# A minibinder on the strands of a lipocalin-like domain

The surface covered by this binder was mostly β-strand, a patch of hydrophobic side chains with charged residues around it. It belonged to a lipocalin-like domain-containing protein from a Saprospiraceae bacterium. Every structure and binding effect described here was predicted by computer, and none was measured.

Target sequence: MYRILIVTGLLLFIACSQEQNTTQDQATPQVLTHWLSGDWNTESGEAIIQAHWDHPRRNYWECHAKRQDFHGNALPDQDIWIKERKDDLYWISLTPEGDSIFLKAKTIDTRQMVFENKENKDPLPEQIKMELQDSVTFRVVEYMRDAKDAVRISAMNFQLH

Starting minibinder, 81 residues: DDDDVSAKIDVDDGVVVFRFRRSRNGNINFRFIKRKNDGDDDDDDLDAVLAALSDFFDEFFGDDAGDLLEDIARYIRRALR

This is the structural model for those sequences.
């Protein structure tokens, strides 16, 4: 059985210049997303995922996720950035071929961030929602649309380690 | 135990196929397909299927997953309209 690696993003990062001039947004968004920093683990139906999120500066988050299958084989790591581009906040990850995938922030509030790219088709998510469930749990929901007649939804609960 | 439910449902003008999986830790994988026969644009069938799915999932999830199920149904209705 093939594992669905693309749902969790099998992507390599292109070194971006750091966008140092991300300015202070409204105070609320910084408070909302402070909870994301840390080591977070989940088991999906196909992999064990250990995600390390950092928030080194305002409007900039980065994640390095190590993954392995249930047979102990390492799966390719995943790198994710949430950062500003052209005055908007984006979720950014890389394909295995090195192409960047971008989803634009649609909603940021006290407990959630929602990103969307209506151009994406399965296996790339059309929408990603990150939502704090409690002080030690957040959920990532990926919504994928294939053709006009099929959707796929993947929700993963991450626990603080 | 993990939940793994799948169904193929013939409807008036097409077919609905879905597979729902939930692991013990609450992670979900859901796939939903609605194929229409050519020329039919009847949104009533989708609404009825989603209502039945909502009732079915209420029994699985109870109160704690209601917001997620609402988000899922809203997404499906928007994507497959």
């Amino acid at each position: 059985m093939y594992r669905i690696l693309i749902v969790t993003g099998l992507l390599l990062f292109i070194a971006c210049s750091q966008e140092q001039n991300t300015t202070q947004d409204q105070a609320t968004p910084q408070v909302l997303t402070h909870w994301l920093s840390g080591d977070w683990n989940t088991e999906s139906g196909e992999a064990i995922i250990q995600a390390h999120w950092d928030h080194p500066r305002r409007n900039y988050w980065e994640c390095h996720a190590k993954r392995q299958d249930f047979h102990g084989n390492a799966l390719p790591d995943q790198d994710i950035w949430i950062k500003e581009r052209k005055d908007d906040l984006y979720w950014i990850s890389l394909t295995p071929e090195g192409d960047s995938i971008f989803l634009k922030a649609k909603t940021i509030d006290t407990r959630q961030m929602v990103f969307e790219n209506k151009e994406n088709k399965d296996p790339l998510p059309e929408q990603i929602k990150m939502e704090l469930q409690d002080s030690v749990t957040f959920r990532v929901v990926e919504y994928m649309r294939d053709a006009k007649d099929a959707v796929r939804i993947s929700a993963m609960n991450f626990q603080l380690h | 135990d993990d939940d793994d439910v799948s169904a193929k449902i013939d409807v008036d003008d097409g077919v609905v196929v879905f597979r729902f999986r939930r692991s013990r830790n609450g992670n979900i994988n859901f796939r939903f397909i609605k194929r229409k026969n050519d020329g039919d644009d009847d949104d009533d069938d989708l609404d009825a299927v989603l209502a039945a799915l909502s009732d079915f999932f209420d029994e699985f999830f109870g109160d704690d997953a209601g917001d997620l199920l609402e988000d899922i149904a809203r997404y499906i209705r928007r994507a497959l309209r």

At the start, the binder's third strand ran alongside the target, with I28, F30, F32 and K34 forming backbone hydrogen bonds to target A155, I153, V151 and D149, respectively. The binder's second helix, including L68, I72, Y75, I76 and L80, covered the neighbouring side chains. Each step mutated the best binder so far, called the working design, and was judged against it.

## The pairing strand and its neighbours

In step 1, N25Q+I33K rendered the binder less potent in the prediction. Binder N25, in a loop, had hydrogen-bonded to the backbone of target E43, whereas the longer glutamine rested against target T42. K33 kept the isoleucine's contact with target A150 and also reached D149, while binder R35 lost its salt bridge to that aspartate. Losing these polar links may have contributed.

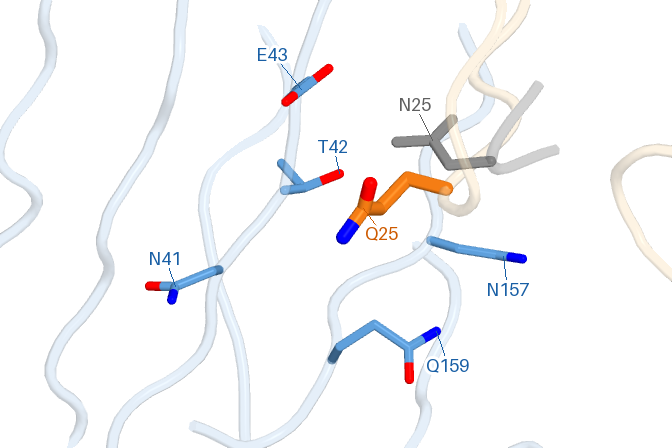
N25Q near target T42, E43 and N157, with the old side chain gray, the new one orange and target residues blue. Dashes in these pictures mark polar contacts in a single prediction; the description keeps to bonds found in a majority of the models.

With N29E+F32M+A79V applied in step 2, predicted binding was roughly maintained. E29, like the asparagine, only grazed target I153 and S154. M32 kept the backbone pairing and added packing on target V151. On the helix, V79 retained contact with target R145, gained a backbone hydrogen bond to it and reached V151. The loss of binder R35's salt bridge may have offset these gains, and the working design was kept.

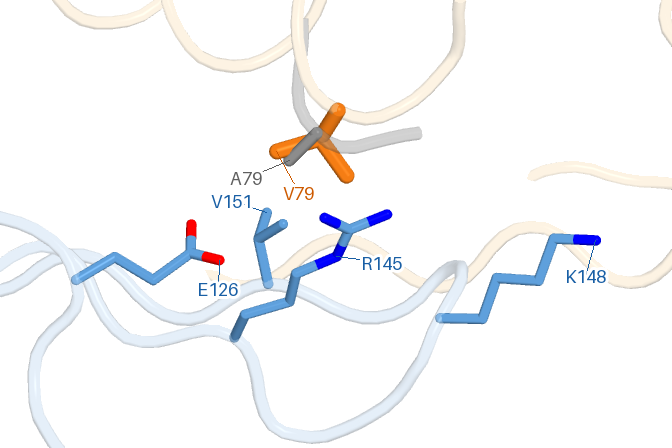
A79V beside target R145 and V151.

For step 3, the model suggested that F30I+R31Y left affinity about where it was. I30 preserved both the backbone pairing and the packing on target I153. Binder R31 had sat close to another positive charge, target R152, and the neutral tyrosine packed against that arginine instead. Relieving repulsion is usually helpful, but this pair brought no net gain and was set aside.

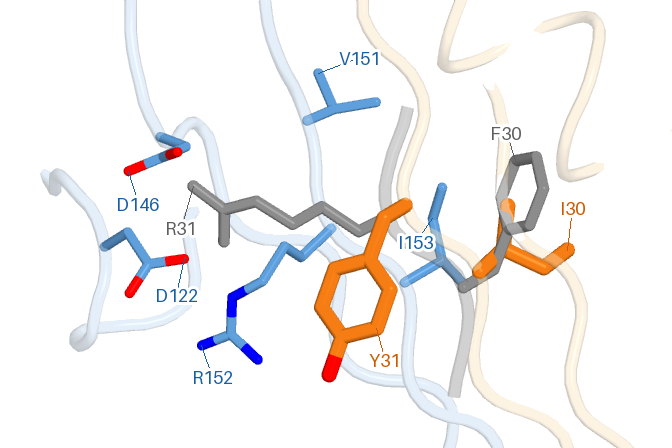
F30I and R31Y with target V151, R152 and I153.

When I33K+A79V was engineered into the binder in step 4, the modelled target found it an essentially unchanged partner. K33 lay against target A150 as the isoleucine had, and V79 repeated its added contacts with target R145 and V151. Binder R35 again let go of target D149, so contacts seemed to be traded with little net effect. Neither mutation was kept.

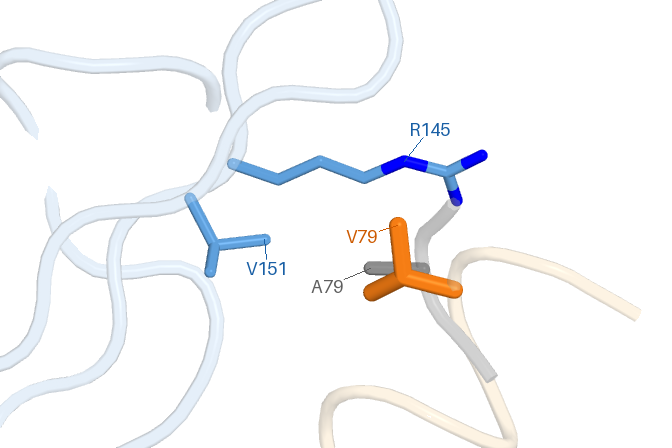
A79V between target R145 and V151.

At step 5, the prediction was that I28L+R31K+I72T greatly weakened binding. No reliable pose emerged, so the new contacts were unknown. Binder I28 had paired with target A155, and I72 had covered target I153. Leucine is less suited to strands than isoleucine, threonine brings a hydroxyl to a hydrophobic site, and lysine retains the charge near target R152. Any of these could have mattered.

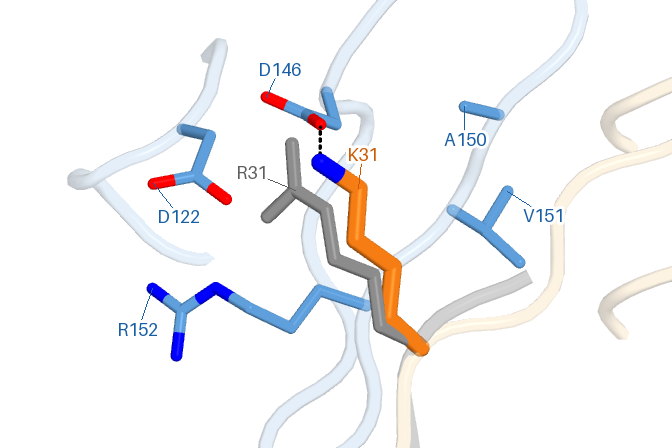
R31K near target A150, V151 and R152.

## The helix over target Y143 and V151

In step 6, F30L+Y75M was predicted to reduce affinity sharply compared with the working design. L30 kept the phenylalanine's contacts with target I153. Binder Y75 had hydrogen-bonded to target E126 and packed on E126, Y143 and V151, but methionine touched only V141 and Y143. Binder K34 and R35 also lost their hold on target D149. The missing ring and hydroxyl were a plausible cause, though not an isolated one.

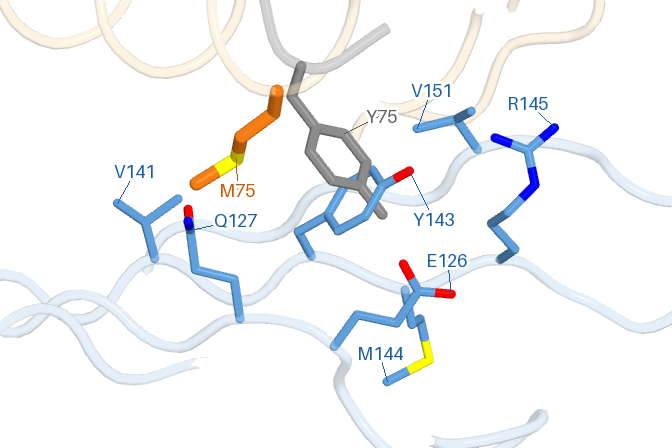
Y75M among target E126, V141, Y143 and V151.

Step 7, R35F+Y75K, rendered the binder far less potent by prediction, and the model could not place it with confidence. Phenylalanine could not reproduce binder R35's salt bridge to target D149. Lysine might in principle pair with target E126, but it lacks the flat ring that had covered target Y143 and V151.

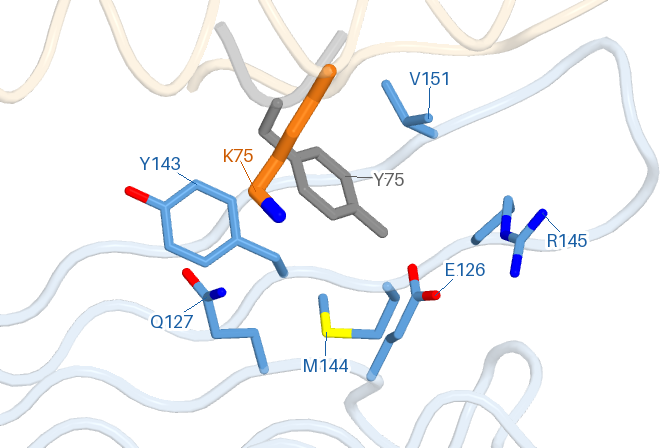
Y75K, overlaid on the working design's pose, near target E126, Y143 and V151.

With D71M+Y75H+A79E applied in step 8, computed binding was heavily reduced, again without a trustworthy pose. The mutations removed the charge that paired binder D71 with target K129, shortened the aromatic side chain at 75, and put an acid where alanine had touched target R145. Histidine may have been too short to reach target E126, but the three effects could not be separated.

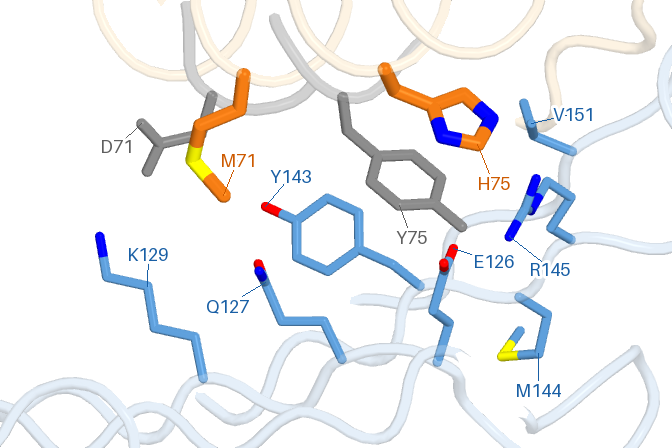
D71M and Y75H, overlaid on the working design's pose, near target E126, K129 and Y143.

## The strand side chains and the flanking loops

The model suggested that I28V+R31Y+I33K, in step 9, left affinity higher than before. V28 kept the backbone pairing with target A155. Y31 removed the like-charge encounter with target R152 and settled on A150, while K33 lay against target D149 and A150. Binder R35's salt bridge disappeared, evidently an affordable loss. R31Y and I33K had each appeared earlier without a gain, so the benefit may have come from V28 or from the combination. This became the working design.

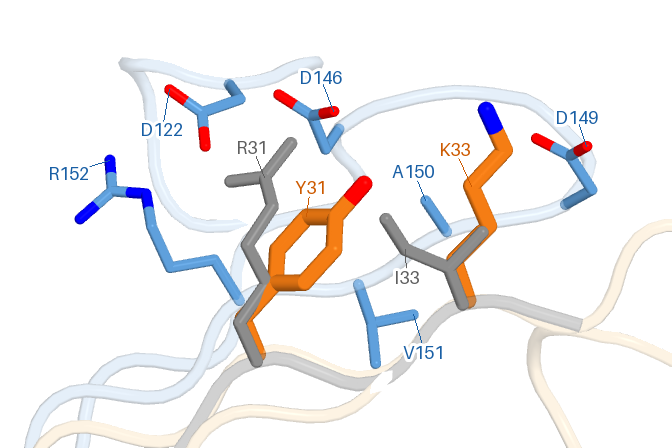
R31Y and I33K beside target D149, A150 and R152.

Once N25Q+A65E was engineered in at step 10, the target was predicted to find the binder a tighter partner. Q25 kept the backbone hydrogen bond to target N157 that N25 made in the working design. Binder A65, in a loop, had made no lasting contact, but glutamate formed a salt bridge with target R139. Binder G26 also gained a backbone hydrogen bond to R139, and Y75 added contacts with target I153 and the R145 backbone. The new charge pair was an attractive explanation, though untested alone. Both mutations were carried forward.

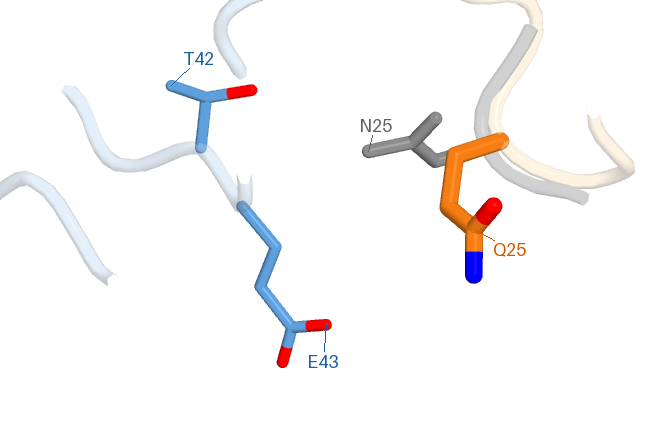
N25Q near target T42 and E43.

For step 11, the expectation from the model was that R19Q+Y31F+E65R weakened binding severely. Binder position 19 had no persistent target contact before or after, and F31 sat on target A150 as the tyrosine had. R65 lost the salt bridge to target R139, and binder G26 lost its bond to the same residue. Reversing the charge near an arginine seemed the likeliest cause.

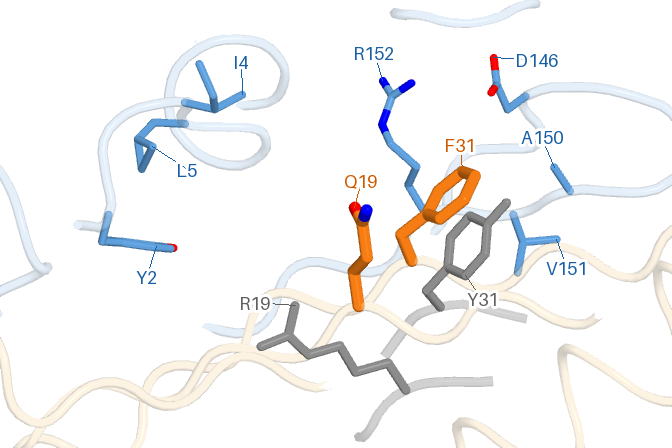
Y31F and R19Q, with target residues including D146, A150 and R152.

S23L+F30I, step 12, was predicted to reduce affinity relative to the working design. L23, on the binder's second strand, touched target G45 where serine had made no regular contact, and binder R24 gained a salt bridge to target E43. I30 kept its backbone pairing but, unlike in step 3, no longer packed on target I153. Binder L68 also left target V141, so the peripheral gains may not have repaid the lost central packing.

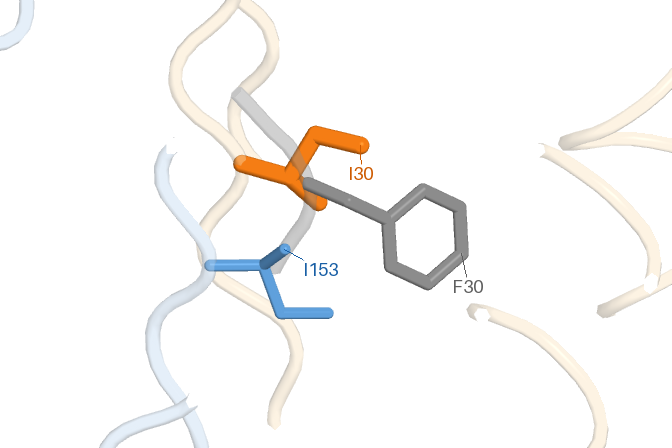
F30I beside target I153.

## The helix face and the strand beside it

In step 13, Q25S+L68V+Y75M rendered the modelled binder much less potent. S25 preserved the backbone bond to target N157, but the shorter V68 left target V141 and only brushed R139. M75 packed on target Y143 and I153 without the tyrosine's hydrogen bonds or its contact with V151. The binder shifted, and its E65 salt bridge broke. As in step 6, methionine appeared to do only part of tyrosine's job.

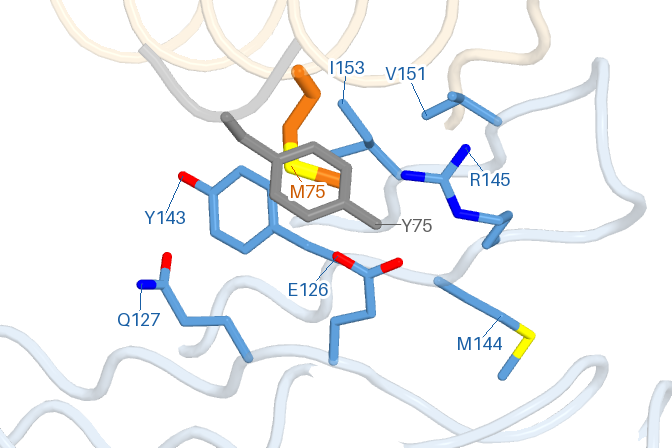
Y75M with target E126, Y143, V151 and I153.

With N29E+A48L+A79V applied in step 14, binding was presumably maintained, according to the model. E29 turned a glancing contact into a hydrogen bond and packing with target S154. Position 48, on the binder's first helix, stayed out of steady contact. V79 kept the backbone bond to target R145 and added packing there. These extra contacts brought no clear benefit, and the working design stood.

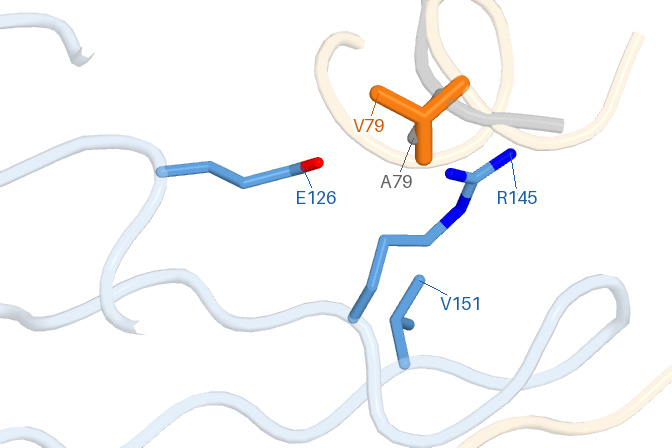
A79V near target E126, R145 and V151.

At step 15, the model suggested that S23L+L80F left affinity lower than before. L23 again touched target G45, and F80 covered the same target residues as the leucine: D149, A150 and V151. Binder I76 lost contact with V151, and hydrogen bonds from binder G26 and Y75 disappeared. Those two bonds had also gone in step 12, which cast suspicion on S23L without clearing the larger ring.

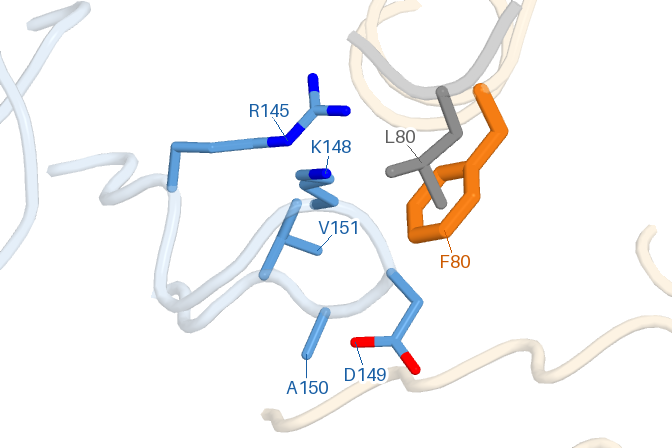
L80F against target D149, A150 and V151.

When V28W+K33E+I72T was engineered in at step 16, the target found the binder a looser partner in the prediction. W28 kept the backbone pairing and added packing on target I153 and A155. E33 retained target A150 but lost D149, as might be expected between two acids. T72 still touched target I153, though with a smaller, more polar side chain. Binder I76 also slipped off target V151, and the added bulk at 28 apparently could not compensate.

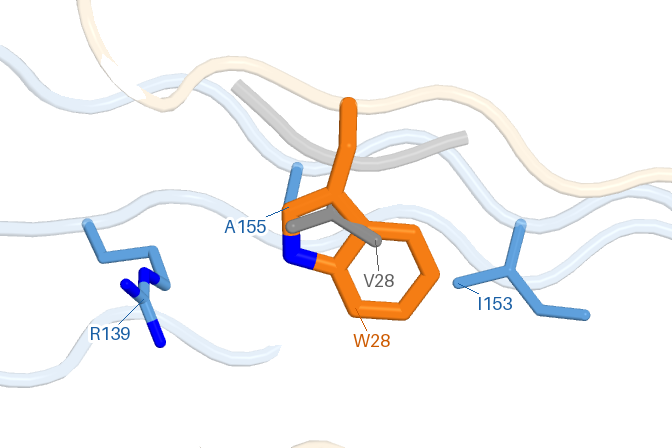
V28W near target R139, I153 and A155.

The prediction for step 17 was that N29F+D71V+A79M weakened binding greatly. F29, replacing a residue with little contact, spread over target S44, G45, S154 and M156. V71 traded the salt bridge to target K129 for packing on Y143, and M79 moved from target R145 to D149, A150 and V151. The binder changed position, and its Y75 lost the hydrogen bond to target E126. The added hydrophobic contact seemed to come at the cost of polar anchors.

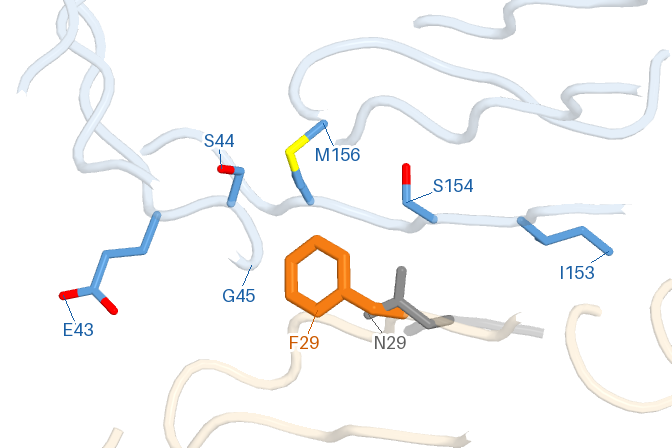
N29F among target S44, G45, S154 and M156.

In step 18, R19P+V28A+I72V was predicted to reduce affinity steeply compared with the working design. P19 made no more contact than the arginine, but proline lacks a backbone NH and may have disturbed the binder's second strand. A28 still paired with target A155, and V72 still touched I153. Binder I76 lost target V151, and G26 and Y75 each lost a hydrogen bond. The contacts at the mutated sites did not explain so large a drop.

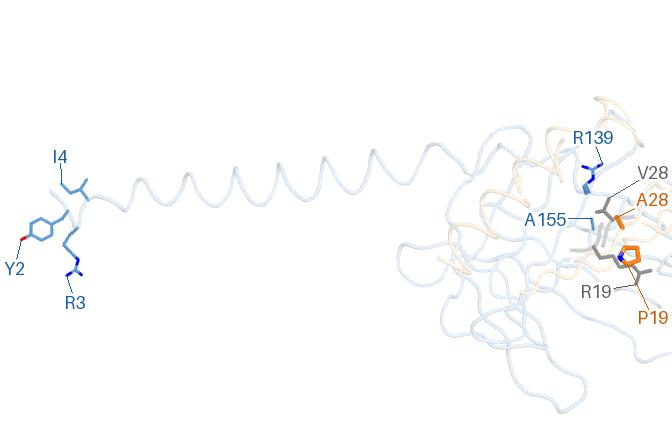
V28A and R19P, with target residues including R139 and A155.

## What the target surface asks for

The best design was the one from step 10, carrying N25Q+I28V+R31Y+I33K+A65E. It had a confidently modelled interface and was predicted to bind far better than the start.

Final sequence: DDDDVSAKIDVDDGVVVFRFRRSRQGNVNFYFKKRKNDGDDDDDDLDAVLAALSDFFDEFFGDDEGDLLEDIARYIRRALR

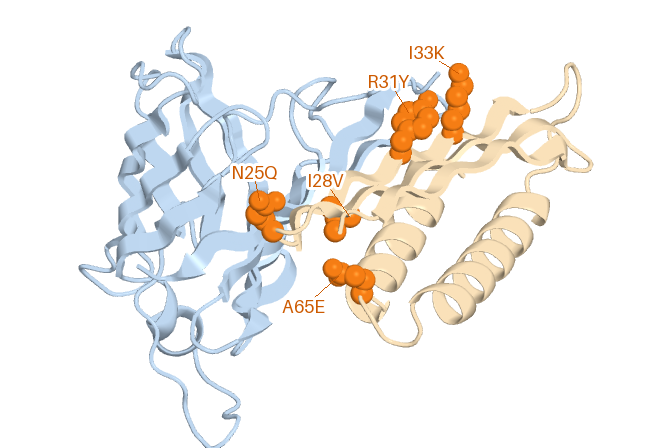
The final complex, with the target pale blue, the binder pale orange and the side chains that differ from the start as orange spheres.

The predictions favored a binder strand paired through positions 28, 30, 32 and 34 with target A155, I153, V151 and D149. The best combination had valine at 28, phenylalanine at 30, a neutral aromatic at 31 and lysine at 33, near target D149. Since mutations always came in groups, these preferences remain inferences.

On the helix, the predictions favored hydrophobic L68, I72, I76 and L80 over target V141, I153 and V151, with alanine or valine at 79. Tyrosine at 75 had the strongest support: it joined broad packing to a hydrogen bond with target E126, and every variant replacing it fared far worse. Around this core, the favored charges complemented the target's, with acids at binder 65 and 71 facing target R139 and K129, and binder R78 facing target E116.

The predictions argued against replacing Y75, shrinking 68 or 72, removing the acids at 65 or 71, and putting leucine at 23. Extra bulk and extra contacts did not pay when the existing packing and polar anchors were disturbed.